Scientist: The target is a DUF2399 domain-containing protein from Streptomyces: MDALASAGCVFAYHGDFDWPGIALANRVMQRYAAEPWRMSAVDYEYLATRAQLNGTPSIALIGPSSEAAWDKELAPTMDALGIALHEEAALDLLLEDLG

The starting nanobody, numbered sequentially along its chain, is: QVQLVESGGGLVQPGGSLRLSCAASGSLSSIGGIGWYRQAPGKQRELVAHIDSGGSTDYADSVKGRFTISRDNAKNTVYLQMNSLKPEDTAVYYCNENGLSRIGGGYLLNGRISSWGQGTQVTVSS

Colleague: All the structures and binding changes here are predicted, not measured.

Scientist: Binder Leu28, in CDR1, has no steady contact, while Asn110, in CDR3, rests on target Phe11. Do Leu28Ile and Asn110Tyr make the binder less effective?

Colleague: Yes, less effective in the prediction. No reliable pose emerges, so the contacts can't explain it.

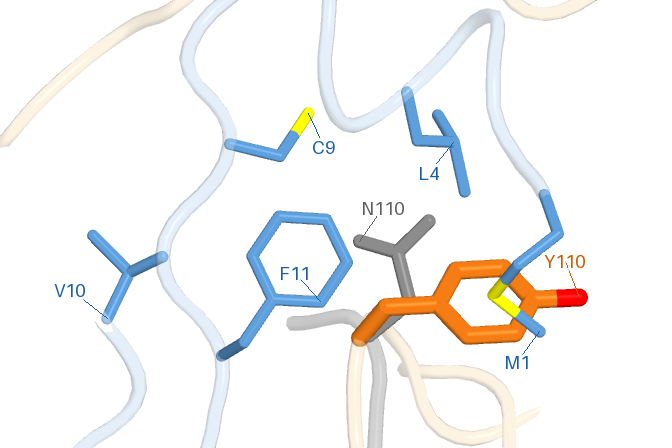
Asn110Tyr near target Val10 and Phe11, with the old side chain gray, the new one orange and target residues blue. Each close-up shows one of several predicted models, with close polar atoms joined by dashes; the description keeps to bonds found in a majority of the models.

Scientist: Asp58, in CDR2, grazes target Leu91, and Gly106, in CDR3, brushes target Tyr13, His14, Gly15 and Glu87. Which way, if any, do Asp58Asn and Gly106Ser move binding?

Colleague: Predicted binding goes down, and the pose is uncertain. Position 106 may have little room, though either mutation could be responsible.

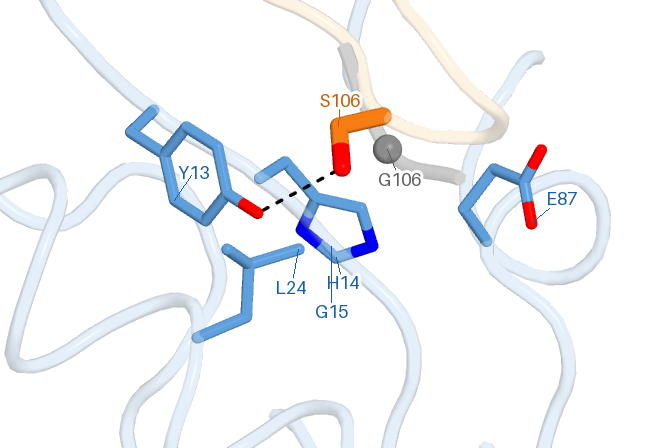
Gly106Ser near target Tyr13, His14 and Glu87.

Scientist: Take Gly105Lys, Gly106Lys and Tyr107Ser. Both glycines skim target Glu87. Tyr107 pairs its backbone with target His14 and lies against Glu87, Leu91 and Leu94. Tighter or looser than the parent?

Colleague: Much looser, as modelled, with no dependable pose. Losing the ring and two flexible glycines plausibly unsettles the loop.

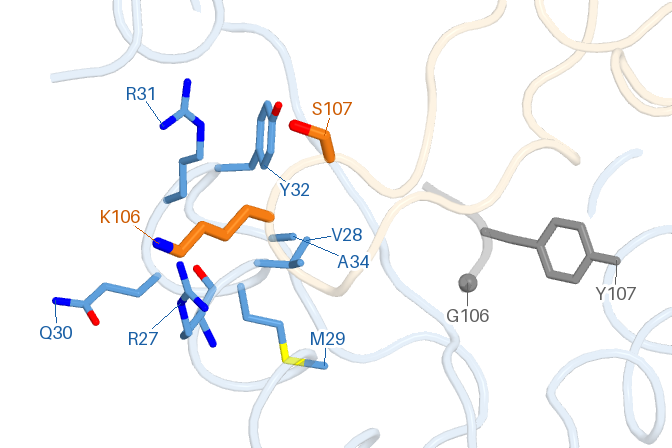
Tyr107Ser and Gly106Lys laid onto the parent's pose, with target Val28, Arg31 and Tyr32.

Scientist: Leu108 sits against target Phe11, Tyr13 and Tyr32, and Gly111 pairs backbones with target Val10. How does binding shift, if at all, with Gly105Lys, Leu108Phe and Gly111Arg?

Colleague: The prediction shifts downward, without a clear pose. All three add bulk, which may crowd the loop.

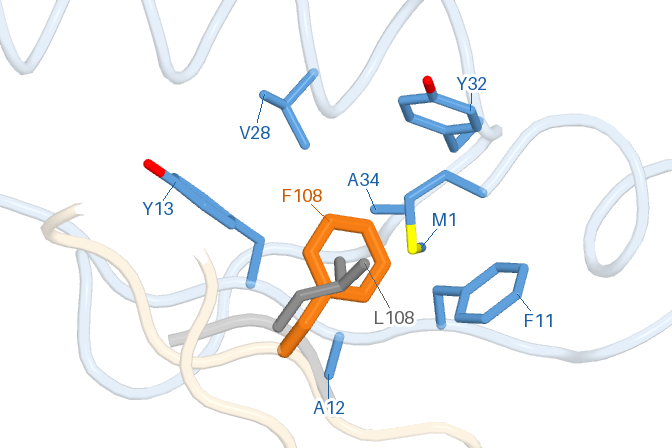
Leu108Phe among target Phe11, Tyr13 and Tyr32.

Scientist: Gly104 lightly touches target Tyr13 and Leu24. Would ordering Gly104Ile, Gly105Ser and Leu108Val give me a better binder?

Colleague: No, a far worse one is expected, and its placement is unresolved. Valine may be too short for the aromatic cluster, or the loop may need its glycines.

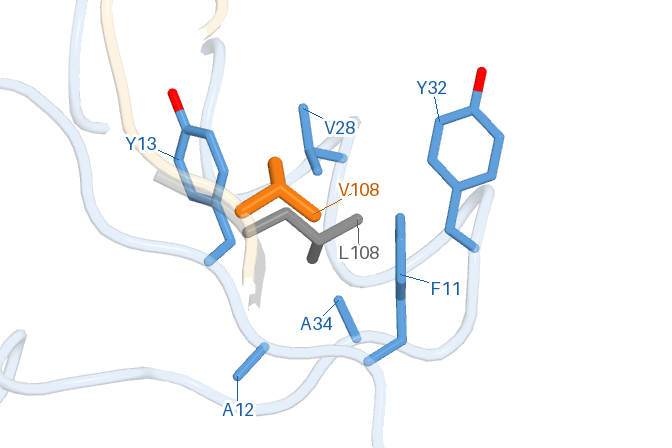
Leu108Val among target Phe11, Tyr13 and Tyr32.

Scientist: Asp58 only grazes the target, and Ile113, in CDR3, has no lasting contact. Do Asp58Tyr and Ile113Pro make the binder less effective?

Colleague: No, it is predicted to be more effective, and becomes the parent. Tyr58 lies on target Asp92 and Leu95, and Pro113 brushes target Ser6 and Ala7. A ring probably suits this largely nonpolar, acidic helix better than a carboxylate, though proline may also help by stiffening the loop.

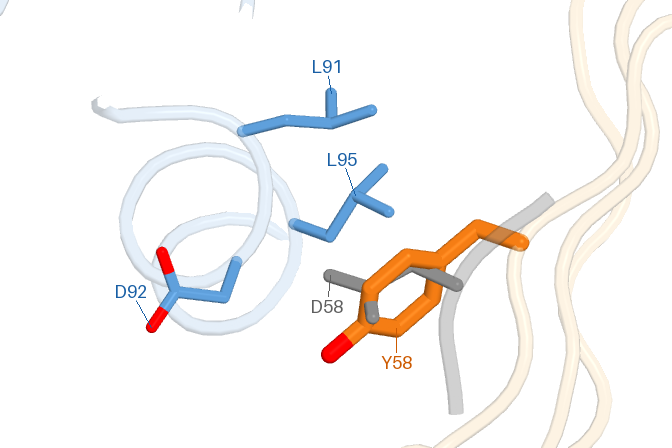
Asp58Tyr beside target Leu91, Asp92 and Leu95.

Scientist: Next come Gly33Ser in CDR1, with Asn110Tyr and Arg112Ser. Of the old residues, only Asn110 holds a contact, with target Phe11. Which way does binding move?

Colleague: Sharply upward in the prediction, making this the parent. Tyr110 covers target Val10 and Phe11, while neither serine makes steady contact. Binder Tyr37 gains hydrogen bonds to the backbone of target Leu95 and Gly99, and binder Asn96 to that of target Leu98. The ring may help seat the binder, but Asn110Tyr was also in the first design, so context seems to matter.

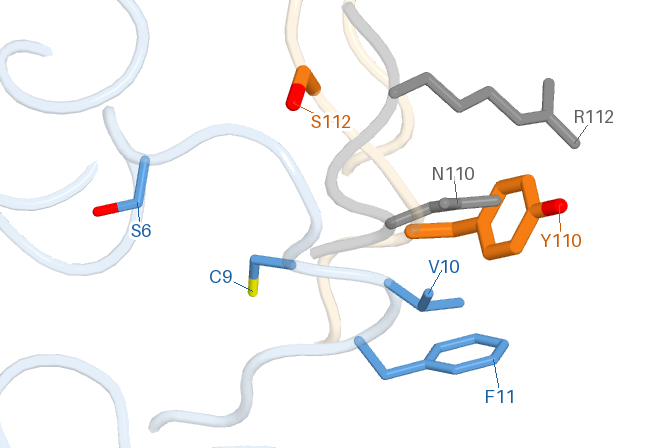
Asn110Tyr and Arg112Ser near target Ser6, Val10 and Phe11.

Scientist: Tyr58 now covers target Leu91, Asp92 and Leu95, and Tyr107 keeps its original contacts. Is the Tyr58Val, Tyr107Asn design tighter or looser?

Colleague: Far looser by prediction, with no trustworthy pose. Both rings leave the target's leucines at once, probably sacrificing much buried surface.

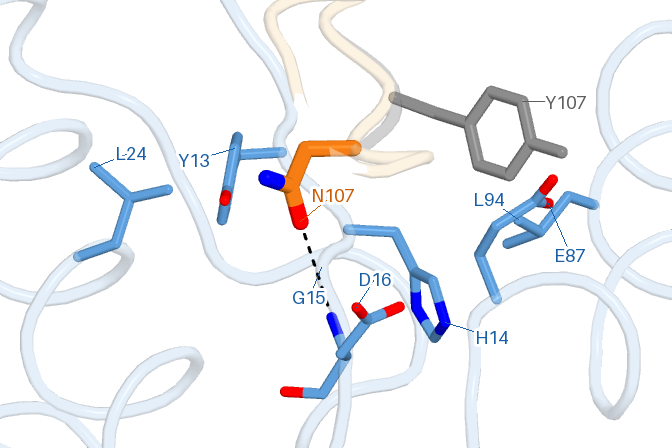
Tyr107Asn near target His14, Glu87 and Leu94.

Scientist: Tyr110 spans target Val10 and Phe11, and Ser112 holds no contact. How does binding shift with Tyr110Asn and Ser112Thr?

Colleague: Computed binding drops steeply. Asn110 keeps only Phe11, Tyr58 leaves target Leu91, and the hydrogen bonds to target Leu98 and Gly99 disappear. That suggests Tyr110 drove the earlier gain, although Ser112Thr prevents a clean test.

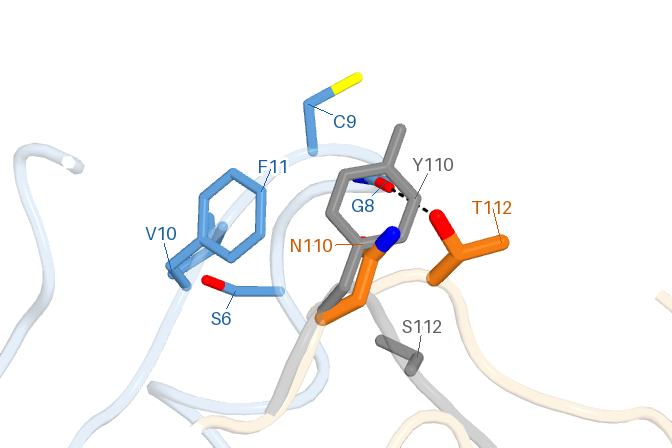
Tyr110Asn and Ser112Thr near target Ser6, Val10 and Phe11.

Scientist: Ile103 leans on target Tyr13 and Tyr32, and Pro113 now on target Leu98. Would Ile103Glu with Pro113Ala give me a better binder?

Colleague: No, a worse one is predicted. Glu103 touches target Val28 and Tyr32, and the loop gains backbone hydrogen bonds to target Tyr13. But Ala113 loses its contact, and the bonds to target Leu98 and Gly99 go. Placing a charge against nonpolar residues may also be costly.

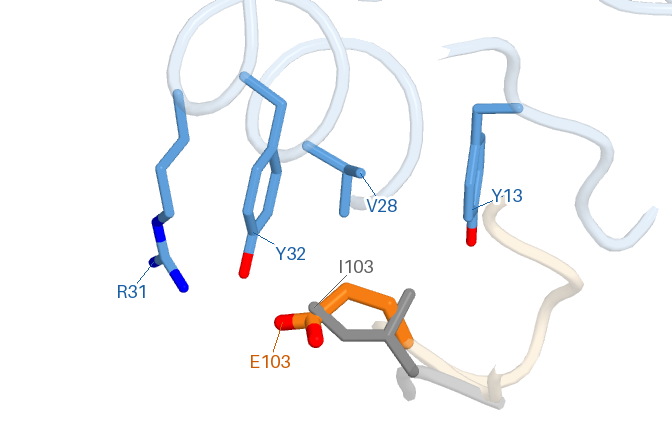
Ile103Glu near target Tyr13, Val28 and Tyr32.

Scientist: Arg102 forms a salt bridge with target Glu87, Gly105 skims target Asp16 and its neighbors, and Gly111 pairs with target Val10. Do Arg102His, Gly105Lys and Gly111Ile make the binder less effective?

Colleague: Yes, far less in the prediction, with no settled pose. Histidine is shorter and mostly neutral, so the bridge probably breaks, and replacing the glycines may add strain.

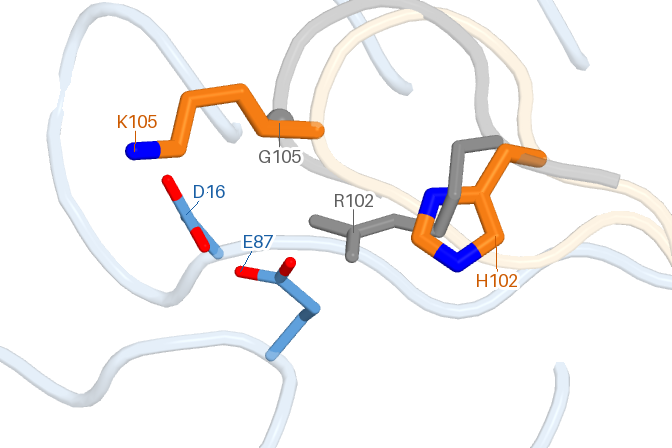
Gly105Lys and Arg102His near target Asp16 and Glu87.

Scientist: Neither Leu28 nor Ile34, both in CDR1, steadily touches the target. Which way do Leu28Ile and Ile34Thr move binding?

Colleague: Upward, as computed, so this becomes the parent. Neither new residue makes steady contact either, which leaves the gain unexplained.

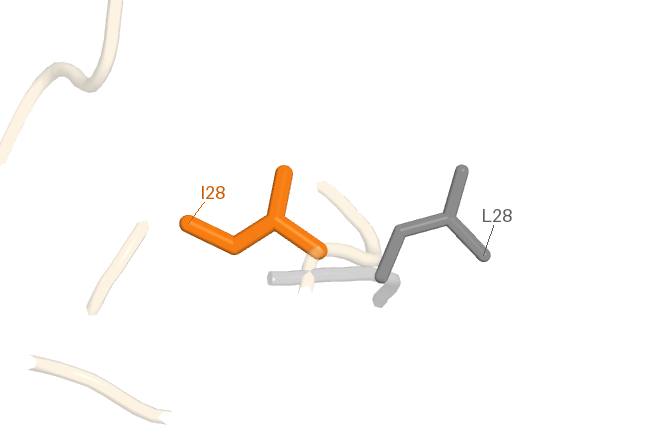
Leu28Ile, with the old binder laid onto the new pose and no target residue close enough to draw.

Scientist: Binder Gly99 and Ser101, in CDR3, also lack steady contacts. With Gly99Glu and Ser101Lys, is binding tighter or looser?

Colleague: It is predicted to be much looser. The new residues stay off the target, but Pro113 leaves target Leu98, and Ile103 trades packing on target Tyr13 for a backbone hydrogen bond. The loop's shape may have changed.

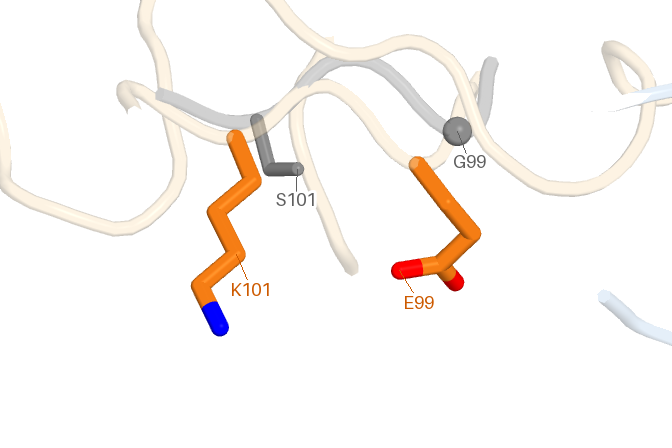
Gly99Glu and Ser101Lys, with no target residue close enough to draw.

Scientist: Leu108 fills the aromatic cluster, and Tyr110 rests on target Phe11. How does binding shift with Leu108Ser and Tyr110Glu?

Colleague: Downward in the model. Ser108 makes only glancing contacts, and Glu110 touches target Val10 instead. Ile103 gains contacts, but the bonds to target Val10, Leu98 and Gly99 are lost. Polar side chains likely cover this hydrophobic patch poorly.

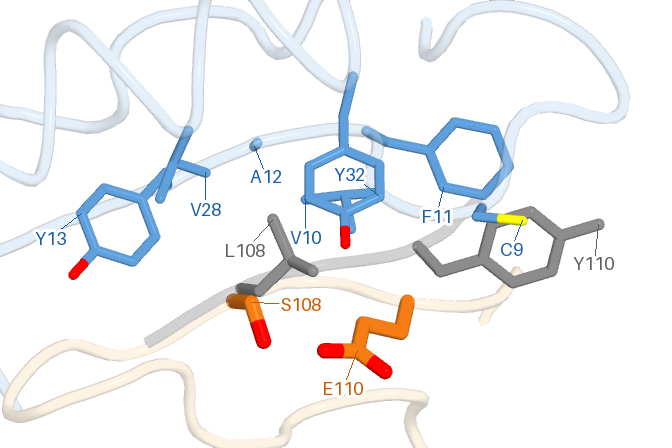
Tyr110Glu and Leu108Ser near target Val10, Phe11 and Tyr13.

Scientist: Tyr58 is still on the helix leucines and Leu108 among the aromatics. Would ordering Tyr58Trp with Leu108Asn give me a better binder?

Colleague: No, the prediction is far worse and offers no reliable pose. Asparagine probably suits the cluster badly, and tryptophan may be too large, but neither is tested alone.

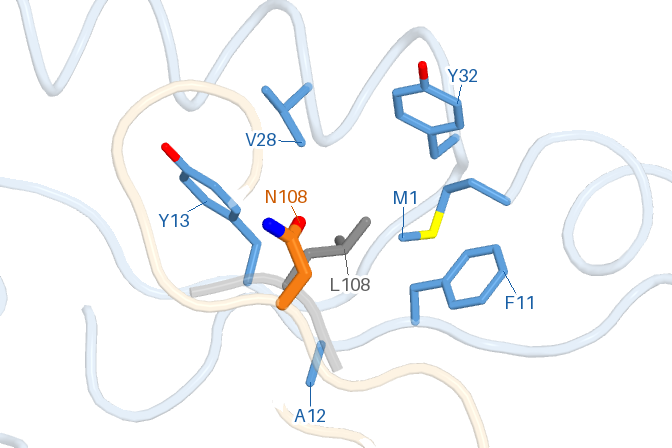
Leu108Asn among target Phe11, Tyr13 and Tyr32.

Scientist: Gly106 brushes target Tyr13 through Gly15, and Tyr110 lies on target Phe11. Do Gly106Asn and Tyr110Leu make the binder less effective?

Colleague: Yes, it is expected to be much less effective. Asn106 hydrogen-bonds to target Tyr13, and Arg102 gains a bridge to target Glu88. However, Leu110 touches target Val10 instead of Phe11, Ile103 stops packing on Tyr13, and the bonds to target Leu98 and Gly99 vanish. Hydrophobicity alone may not replace the ring.

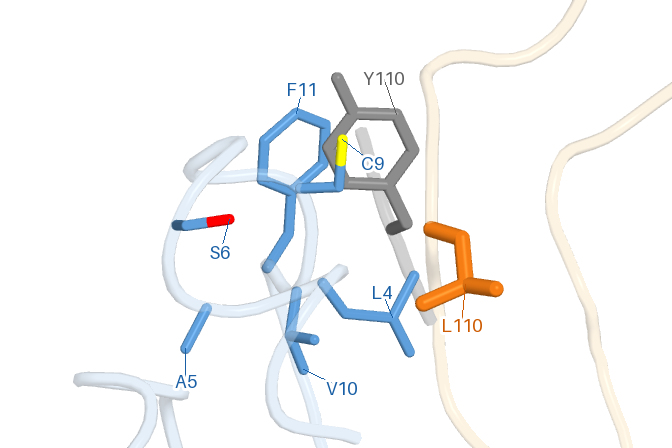
Tyr110Leu near target Val10 and Phe11.

Scientist: Binder Gly32, in CDR1, and Ser101 have no steady contacts, while Gly111 pairs with target Val10. Which way do Gly32Tyr, Ser101Lys and Gly111Ala move binding?

Colleague: Predicted binding falls. None of the new residues holds a contact. Ser112 gains a hydrogen bond to the backbone of target Cys9, but the Val10 pairing, the bond to target Gly99 and Ile103's packing on target Tyr13 are lost. Position 111 may need glycine's backbone freedom.

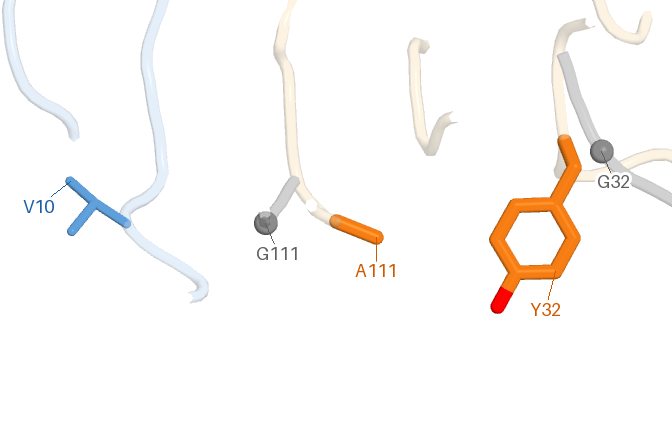
Gly111Ala and Gly32Tyr, with target Val10.

Scientist: Which design is best overall?

Colleague: The one carrying Leu28Ile, Gly33Ser, Ile34Thr, Asp58Tyr, Asn110Tyr, Arg112Ser and Ile113Pro. It has a confidently modelled interface and is predicted to bind far better than the start.

Its sequence is: QVQLVESGGGLVQPGGSLRLSCAASGSISSIGSTGWYRQAPGKQRELVAHIDSGGSTYYADSVKGRFTISRDNAKNTVYLQMNSLKPEDTAVYYCNENGLSRIGGGYLLYGSPSSWGQGTQVTVSS

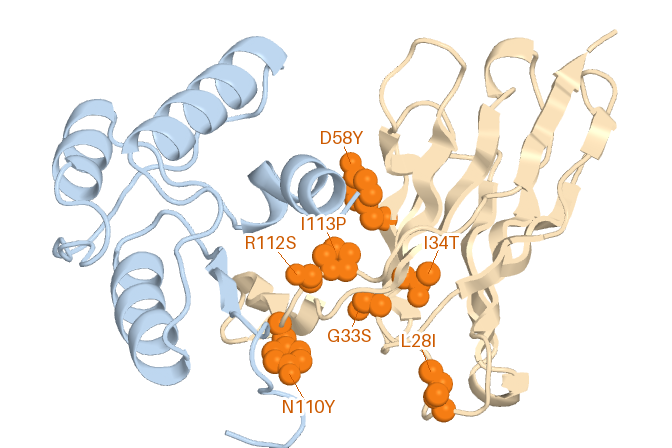
The final complex, with the target pale blue, the binder pale orange and side chains that differ from the start as orange spheres.

Scientist: So what does this target want from a binder?

Colleague: The predictions favor a CDR3 that runs along the target's strand, with binder Tyr107, Leu109 and Gly111 pairing backbones with target His14, Ala12 and Val10. They favor aliphatic side chains at 103 and 108 against the target's aromatics, tyrosine at 110 over target Phe11, and arginine at 102 for target Glu87.

The target's C-terminal leucines are covered by binder Tyr58, Tyr107, Leu47, Leu100, Leu109 and Pro113, while binder Tyr37 and Asn96 hydrogen-bond to the backbone there.

The predictions disfavor replacing the CDR3 glycines, shrinking the contact tyrosines, or putting polar residues at 103 or 108, even where new hydrogen bonds appear. Since every design combines mutations, each single-position preference remains an inference.